Antibody Fv design against a Microgenomates nucleotidyl transferase domain

A largely helical surface that mixes charged and hydrophobic side chains sets a binder two tasks: it must cover the nonpolar groups closely without stranding the charges beside them. This was the problem at a site on a polymerase nucleotidyl transferase domain-containing protein from the Microgenomates group. All structures and binding effects described here were computed, not measured.

Target sequence: MTKQLKQEIDLVVSQLVANYKPEKVILFGSAARGDATEESDLDFLVIKAGVEQLQSHERYYQVSKIISHRVATDVLVYTPQEIKKRLYLEDPFIRQIWEEGMVVYGA

Starting Fv: VH: DVQLQESGPGLVKPSQSLSLTCSVTGYSISRASLWNWIRQFPGNKLEWMGYIVNDSLIYYNPSLKNRVSITRDTSKNQFFLKLNSVTAEDTARYYCTRPGRGKDYWGQGTLVTVSA VL: DIVMTQSQKFMSTSVGDRVSITCKASQNVGDDLAWYQQKPGQSPKLLIYSASKRATGVPDRFTGSGSGTDFTLTINNMKSEDLADYFCQQYYSLTDTFGAGTKLELK

Predicted structure:
């Protein structure tokens, strides 16, 4: 992971922690695997309690107002219960994130 | 041919800790799943105790909060239950489980008796 | 915690009968409900998940219905091997909870 990419990740995480207060943030995709280039997107899974009533695009809109970034950044927001349900149902995308992702905030 | 099997002491003295092992064959516990502990009391009542997905995602029943811990050792393909400060009310058959869409796996269960 | 109530602890039945076992949740759990069968000396066996979907290998005489707070397991053409304890379980919340069970007995 390059120093520039690490700094971008730390910036996004600090903004989320300060202004959104998620339960957990996981970096996934090419950056988490170590395959990232300067052209690669940053992919974050954000676990946030209490947003069940919001659709995915509404959750993303809340986050997009909080973060600033110099690299293309995708954010997925799920509640803890939604993560549990997807793991119960063996959702391959969610399973891959938990198998290969890097927890960058929360325990 | 996935199999789960519980093991550990069948008798534990009050105030001590109960420690159990779930040994998994035919499936890697490194695969992200809900790896659970569930117990069944005399009288058949079932209580979910907690799950581990990986070292970063563990959730416990709040009723057991400061007494329970669940850990794993992926090199041995095992996960573990520790329950501290046991009393006679912790006497139960302890199961390890893995739920899934359309197919659950349960161990045979191991009876743990808490008695002086 | 979400309390799961099975109001009948015992039900008397005969081979060939249609049997309905009920389960009520203390709050809305959507369709995140499972039914388990347990025979003496055995571990619980999953029958129904997602309120109405049969688990692998479960005969079609077992049907699940309901959503939200009121759920029913129906056994059509009851067989002697169906004599067992039956438990409902919600997995909507992070804390799974079970009903107290309903035992089917012969008349």
């Amino acid at each position: 992971m390059t120093k520039q990419l690490k700094q971008e990740i730390d910036l996004v995480v600090s903004q989320l922690v300060a202004n959104y207060k998620p339960e957990k943030v996981i970096l996934f995709g090419s950056a988490a695997r170590g395959d990232a280039t300067e052209e690669s997107d940053l992919d974050f899974l954000v676990i946030k309690a209490g947003v069940e009533q919001l659709q995915s695009h509404e959750r993303y809109y809340q986050v997009s107002k909080i973060i600033s970034h110099r690299v293309a950044t995708d954010v997925l927001v799920y509640t803890p219960q939604e993560i549990k349900k997807r793991l119960y149902l063996e959702d391959p995308f969610i399973r891959q994130i938990w198998e290969e992702g890097m927890v960058v905030y929360g325990a | 041919d996935v199999q789960l099997q519980e093991s550990g002491p069948g008798l534990v003295k009050p105030s001590q800790s109960l420690s159990l092992t779930c040994s998994v064959t035919g499936y890697s516990i490194s695969r992200a799943s809900l790896w659970n502990w569930i117990r069944q009391f005399p009288g058949n009542k079932l209580e979910w105790m907690g799950y581990i997905v990986n070292d970063s995602l563990i959730y416990y029943n709040p009723s057991l909060k400061n007494r329970v811990s669940i850990t794993r050792d992926t090199s041995k393909n095992q996960f573990f239950l520790k329950l501290n400060s046991v009393t006679a009310e912790d006497t139960a058959r302890y199961y390890c489980t893995r739920p899934g869409r359309g197919k659950d796996y349960w161990g045979q269960g191991t009876l743990v008796t808490v008695s002086a | 915690d979400i309390v799961m109530t099975q109001s009948q602890k015992f039900m008397s039945t005969s081979v060939g009968d249609r049997v309905s076992i009920t389960c009520k949740a203390s709050q809305n759990v959507g369709d995140d409900l499972a039914w388990y069968q347990q025979k003496p000396g055995q571990s619980p066996k999953l029958l129904i998940y997602s309120a109405s979907k049969r688990a692998t290998g479960v005969p079609d005489r077992f049907t699940g219905s309901g959503s939200g707070t009121d759920f029913t397991l129906t056994i059509n053409n009851m067989k002697s091997e169906d004599l067992a304890d039956y438990f409902c379980q919600q997995y909507y919340s992070l804390t799974d909870t079970f009903g107290a069970g309903t035992k089917l007995e012969l008349k």

Residues are numbered sequentially along each chain, not by an antibody scheme. H: and L: mark the binder's heavy and light chains, and unprefixed residues belong to the target. In the starting model, CDR-H1 met Arg95 and Glu99, CDR-H2 lay against Leu87 and Trp98, and CDR-H3 ran past Tyr88, Leu89 and Glu90. Light-chain aspartates paired with Lys84 and Lys85. Each round was built on and compared with the current lead, initially this Fv.

Round 1 combined H:Y27W and H:Y51E, and predicted binding was weaker. H:Tyr27 in CDR-H1 had hydrogen-bonded to Arg95, which tryptophan only grazed. In CDR-H2, glutamate kept the tyrosine's packing on Lys84 and added a salt bridge. However, the H:Arg31 bridge to Glu99, H:Ala32 packing on Arg95 and the L:Ser93 backbone bond to Lys84 disappeared. The new ion pair apparently could not offset these losses.

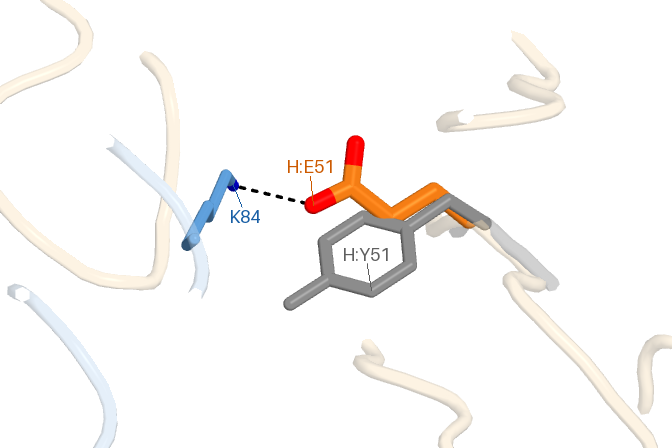
H:Y51E beside Lys84, with the old side chain in gray, the new one in orange and the target in blue. Dashes in these pictures mark polar contacts in a single prediction; only those that persist from model to model count as bonds in the text.

H:N54R and H:P99W, in round 2, were predicted to be severely damaging. H:Asn54 in CDR-H2 had hydrogen-bonded to the Trp98 backbone, and H:Pro99 in CDR-H3 had rested on Tyr88. The variant could not be placed reliably. Both replacements were much larger, so crowding was a plausible but unconfirmed cause.

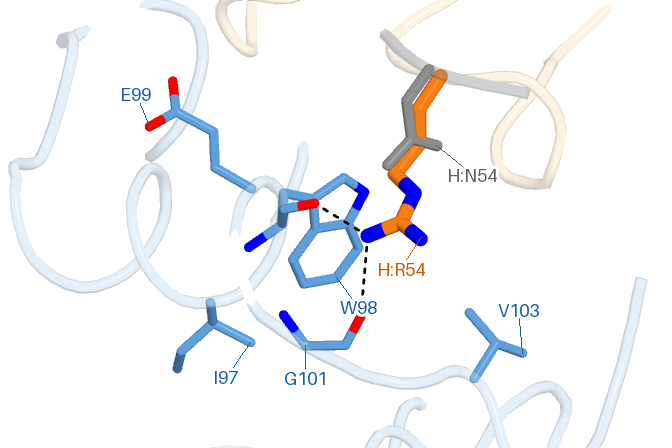
H:N54R near Trp98, Glu99 and Val103.

Round 3 introduced H:Y51R and H:G100V, which were expected to enhance affinity. Glycine in CDR-H3 had only brushed Tyr88 and Glu90, whereas valine packed on Glu90, perhaps filling spare room. Arginine still packed on Lys84, despite their like charges. H:Arg101 gained contact with Tyr88 and L:Tyr91 a backbone bond to Lys84, while L:Leu94 lost its bond to that lysine and H:Ala32 its packing on Arg95. The two contributions could not be separated, and both swaps entered the current lead.

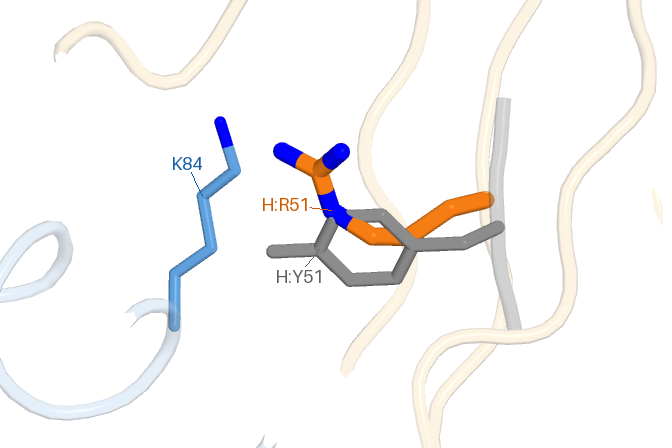
H:Y51R next to Lys84.

With H:L57V and L:Y91R in round 4, the design was inferior by the score. Valine in CDR-H2 retained the leucine's contact with Trp98 and also touched Lys24. Arginine in CDR-L3 kept the tyrosine's contacts and added a hydrogen bond to Tyr88, though H:Arg101 stopped packing on that ring. The contacts did not clearly explain the decline; extra positive charge near Lys84 may have contributed.

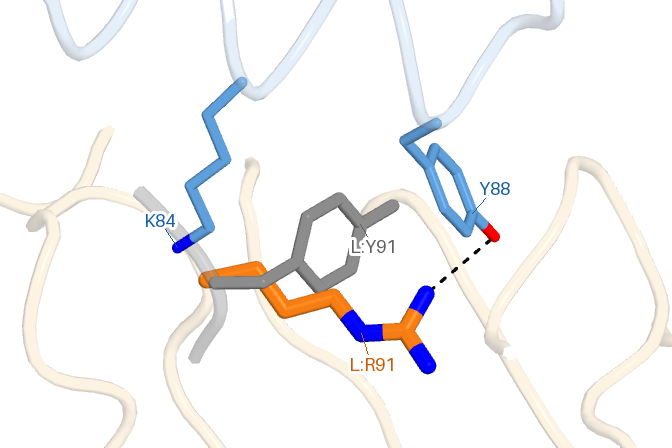
L:Y91R with Lys84 and Tyr88.

Round 5 paired the reversion H:R51Y with H:V53W and was predicted to destabilize the complex greatly. Tyrosine packed on Lys84 as arginine had. H:Val53 in CDR-H2 had packed only on Leu87, while tryptophan spread across Pro80, Ile83, Lys84, Leu87 and Trp98. H:Ala32 and H:Ser56 also gained contacts, but H:Asn54 lost its bond to the Trp98 backbone. The indole may have forced the loop out of a better fit.

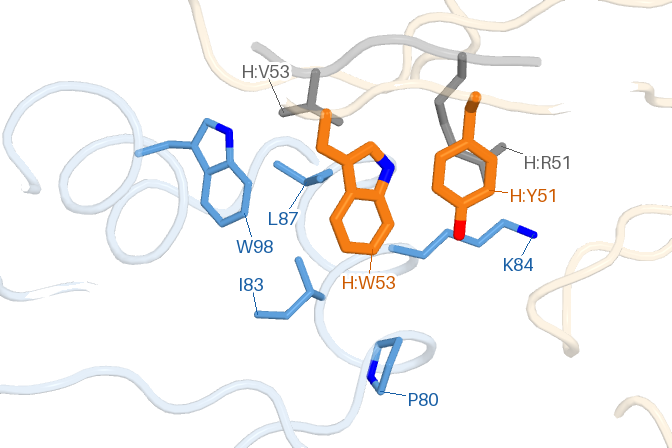
H:V53W and H:R51Y among Pro80, Ile83, Lys84, Leu87 and Trp98.

Predicted binding was far weaker after H:L34V and H:P99V in round 6. H:Leu34 in CDR-H1 had spanned Lys84, Leu87 and Tyr88, with H:Pro99 also against Tyr88. No dependable bound model emerged. Shortening the leucine could have hollowed out the middle of the interface, though the proline swap may also have mattered.

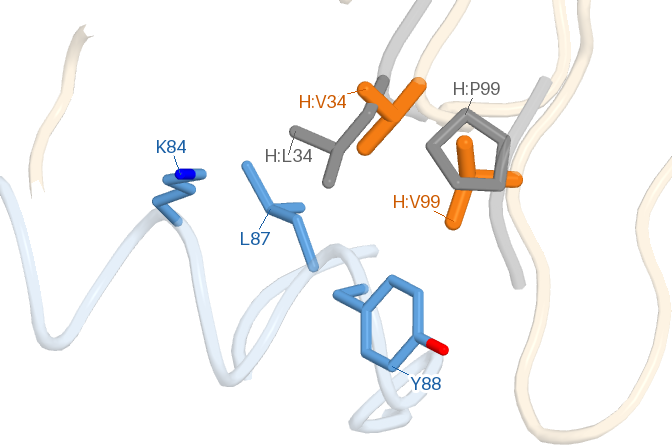
H:L34V and H:P99V near Lys84, Leu87 and Tyr88.

Round 7 changed CDR-L3 with L:Y91T and L:L94H, and was expected to reduce affinity sharply. Threonine preserved the backbone bond to Lys84 but lost the tyrosine's packing on Tyr88. Histidine touched Pro80 and bonded to its backbone, yet gave up the leucine's contact with Gln81. Although L:Tyr49 now reached Tyr88, the result suggested that the original nonpolar coverage was valuable.

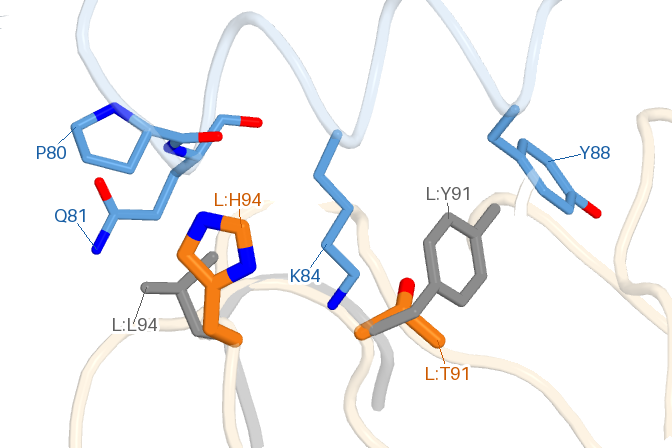
L:L94H and L:Y91T with Pro80, Gln81, Lys84 and Tyr88.

The lone swap of round 8, H:R101E, was predicted to be tolerated, with essentially no change. Like arginine, glutamate at this CDR-H3 position packed on Tyr88 and Leu89 and made a backbone-to-backbone hydrogen bond with Tyr88. Such a bond needs no particular side chain, which may explain why reversing the charge mattered so little. The current lead kept its arginine.

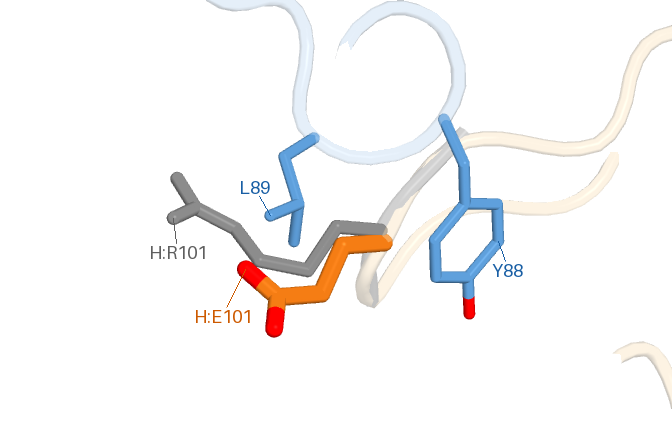
H:R101E beside Tyr88 and Leu89.

In round 9, H:R31W and H:L34P made the design far inferior by the score. H:Arg31 in CDR-H1 had packed and formed a salt bridge with Glu99, while lying near the like-charged Arg95. No reliable complex was obtained. Tryptophan could not supply that bridge, and proline may have distorted the backbone as well as removing the leucine's reach to Lys84, Leu87 and Tyr88.

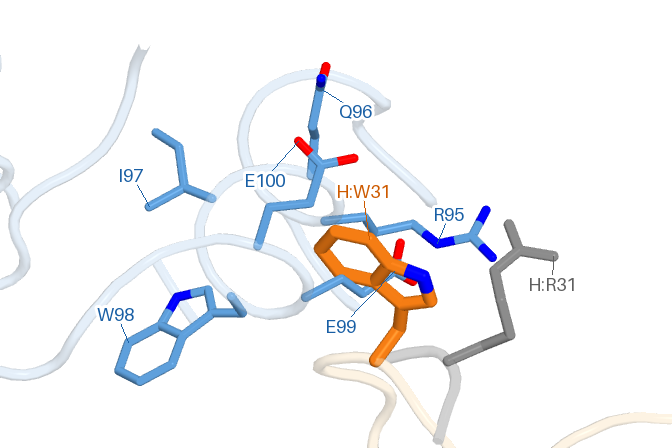
H:R31W near Arg95, Trp98 and Glu99, with the variant laid onto the earlier design's pose.

Round 10 applied H:R51Y and H:V100S, a pair expected to reduce affinity. Tyrosine stayed against Lys84, and serine traded the valine's packing on Glu90 for a hydrogen bond. H:Arg101 lost both its backbone bond and its packing with Tyr88, and H:Leu34 left Lys84. Contacts regained by H:Ala32 and L:Leu94 seemingly did not compensate for a looser CDR-H3.

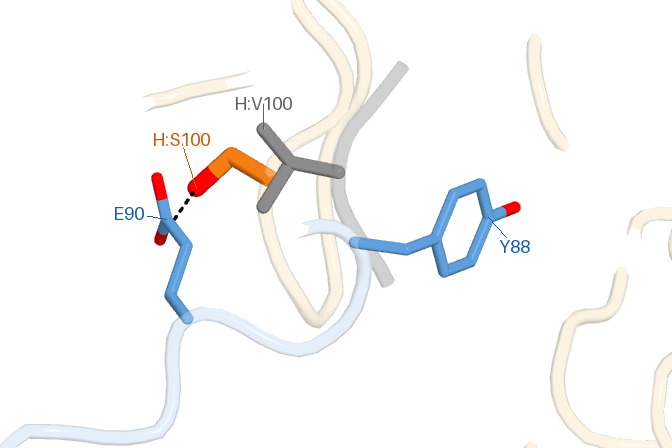
H:V100S with Tyr88 and Glu90.

H:R101W and L:D31Q left predicted binding about the same in round 11. Tryptophan kept the arginine's contacts and added a hydrogen bond to the Leu89 backbone. Glutamine in CDR-L1 lost the aspartate's salt bridge to Lys85 and made no lasting contact. Either both effects were small or they cancelled, and neither swap was retained.

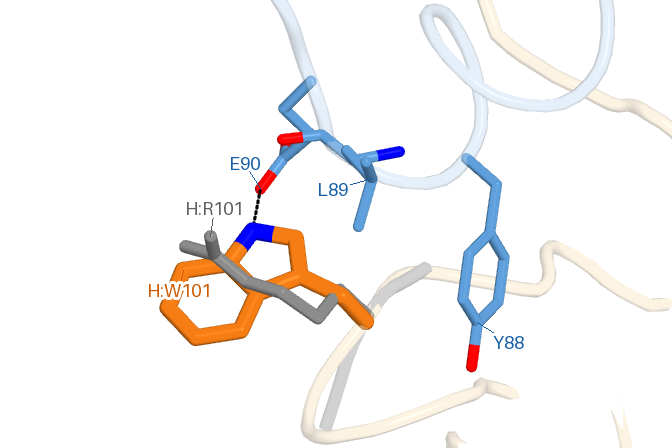
H:R101W alongside Tyr88, Leu89 and Glu90.

Round 12 tested H:P99T alone, and it was predicted to stabilize the complex. Threonine packed on Tyr88 as proline had, and L:Tyr91 gained a hydrogen bond to that tyrosine. Releasing proline's backbone constraint while keeping a compact side chain may have let the loops settle around the ring. The similarly sized valine had fared badly, but only together with H:L34V. This variant became the current lead.

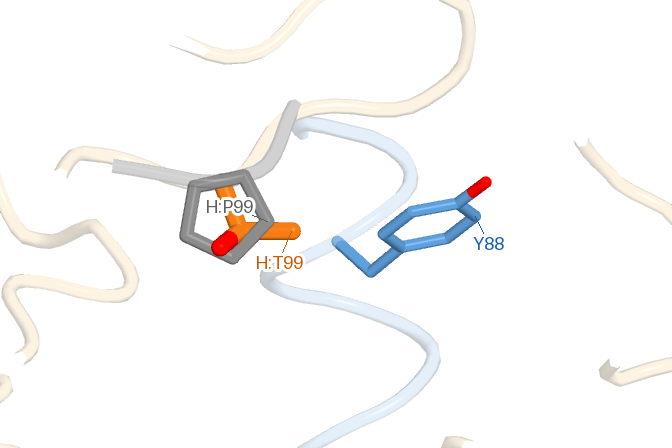
H:P99T against Tyr88.

For round 13, the swaps were H:Y59R and L:D32N, and predicted binding was much weaker. H:Tyr59 in CDR-H2 had scarcely reached Pro80, whereas L:Asp32 in CDR-L1 had formed a salt bridge with Lys85. The new binding geometry was too uncertain to interpret. Neutralizing the aspartate was a reasonable suspect, as was adding arginine near a lysine-rich helix.

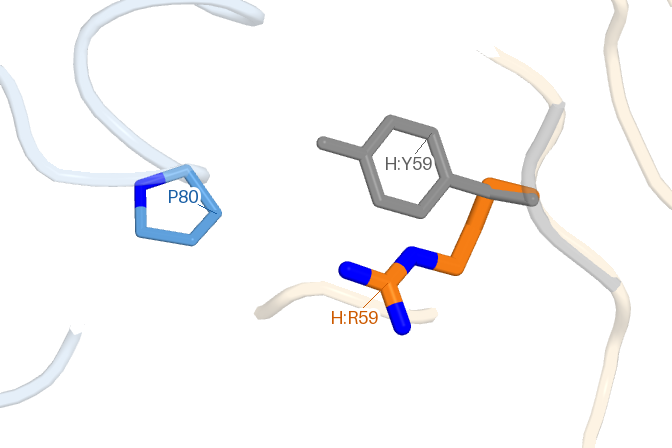
H:Y59R near Pro80, with the variant superimposed on the earlier design's pose.

H:Y27V and H:L57H followed in round 14 and were predicted to be highly damaging. The original residues had supplied a hydrogen bond to Arg95 and packing on Trp98, respectively. With no trustworthy model of the complex, the cause remained open. Valine lacked the tyrosine's hydroxyl, and the more polar histidine may have suited Trp98 poorly.

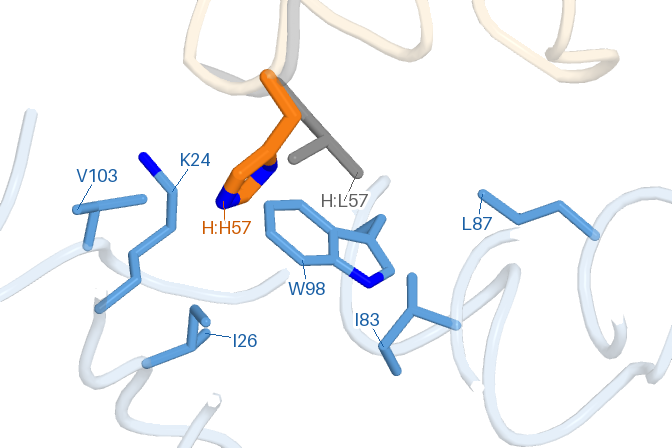
H:L57H near Lys24, Leu87, Trp98 and Val103, with the variant placed on the earlier design's pose.

Round 15 made the reversions H:R51Y and H:V100G, and the result was inferior by the score. Tyrosine still packed on Lys84, but glycine only skimmed Tyr88 and Glu90. H:Leu34 and L:Tyr91 lost contacts with Lys84, and H:Arg101 its packing on Tyr88, despite light-chain gains at Lys85 and Tyr88. The arginine and valine pair thus still appeared useful alongside H:Thr99.

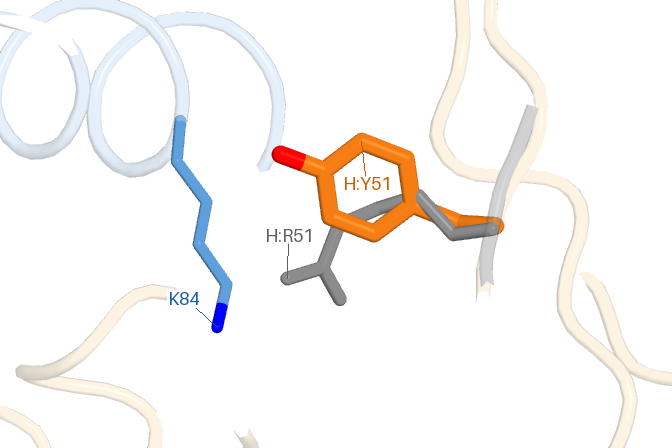
H:R51Y beside Lys84.

In round 16, H:R101H with L:D32S was expected to reduce affinity substantially. Histidine reproduced the arginine's contacts with Tyr88 and Leu89, while serine lost the Lys85 salt bridge and found no stable partner. Since H:101 had accepted very different side chains, removal of L:Asp32 was the likelier cause, consistent with round 13.

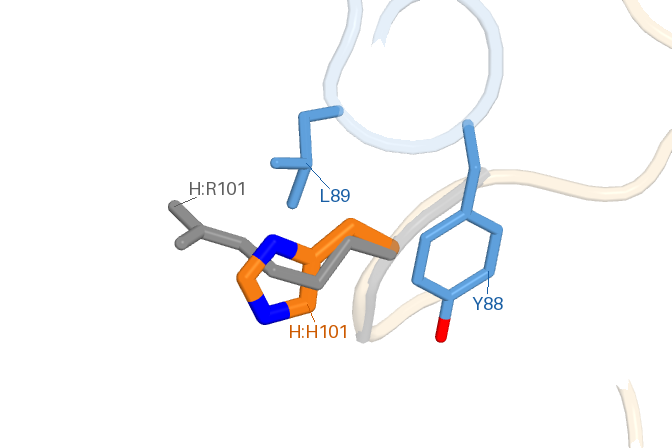
H:R101H with Tyr88 and Leu89.

Round 17 brought together H:N54T and H:R101E, which were predicted to be advantageous. Threonine replaced the asparagine's hydrogen bond to the Trp98 backbone with packing on that residue, and glutamate preserved the contacts with Tyr88 and Leu89. Because H:R101E alone had been neutral in an earlier lead, threonine's compact, partly nonpolar side chain probably supplied the gain, although it was never tested alone. Both swaps were kept.

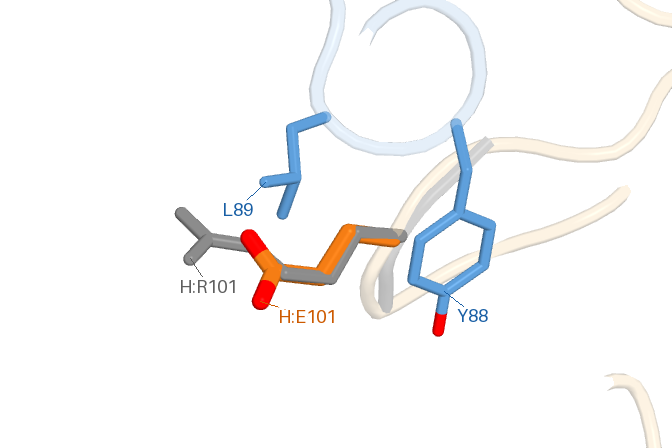
H:R101E next to Tyr88 and Leu89.

The round 17 design was the best overall, with a confidently modelled interface and far stronger predicted binding than the starting Fv. It carried H:Y51R, H:N54T, H:P99T, H:G100V and H:R101E, with the light chain unchanged.

Final Fv: VH: DVQLQESGPGLVKPSQSLSLTCSVTGYSISRASLWNWIRQFPGNKLEWMGRIVTDSLIYYNPSLKNRVSITRDTSKNQFFLKLNSVTAEDTARYYCTRTVEGKDYWGQGTLVTVSA VL: DIVMTQSQKFMSTSVGDRVSITCKASQNVGDDLAWYQQKPGQSPKLLIYSASKRATGVPDRFTGSGSGTDFTLTINNMKSEDLADYFCQQYYSLTDTFGAGTKLELK

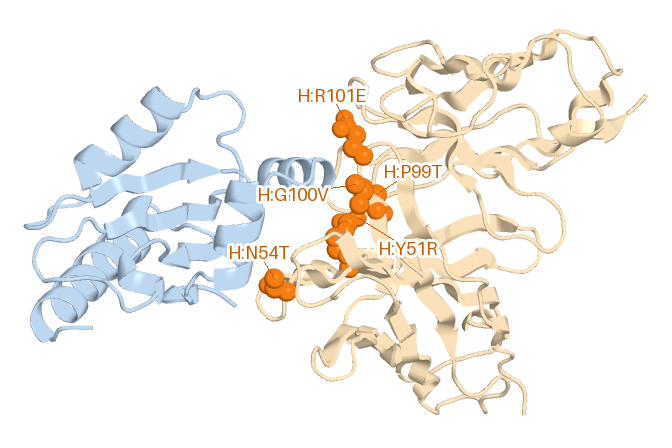
The final complex, with the target in pale blue, the binder in pale orange and side chains that differ from the start as orange spheres.

Overall, the predictions favored close packing around Lys84, Leu87, Tyr88 and Trp98. This came from leucines at H:34, H:57 and L:94, an aromatic ring at L:91, and compact side chains in H:Val53, H:Thr54 and H:Thr99. H:Val100 against Glu90 was favored together with H:Arg51 against Lys84. At H:101, the backbone bond to Tyr88 seemed to matter more than the side chain.

Among the polar contacts, the predictions favored keeping an acid at L:32 for Lys85, H:Tyr27 for Arg95 and H:Arg31 for Glu99, while L:Asp31 looked dispensable. The salt bridges from L:Asp96 to Lys84 and H:Arg98 to Glu90 persisted but were never tested. Changes to avoid appeared to be large side chains at H:53, H:54 or H:99, shortening H:Leu34 and neutralizing L:Asp32, though all were seen only in paired swaps. An added salt bridge or hydrogen bond did not by itself ensure stronger predicted binding.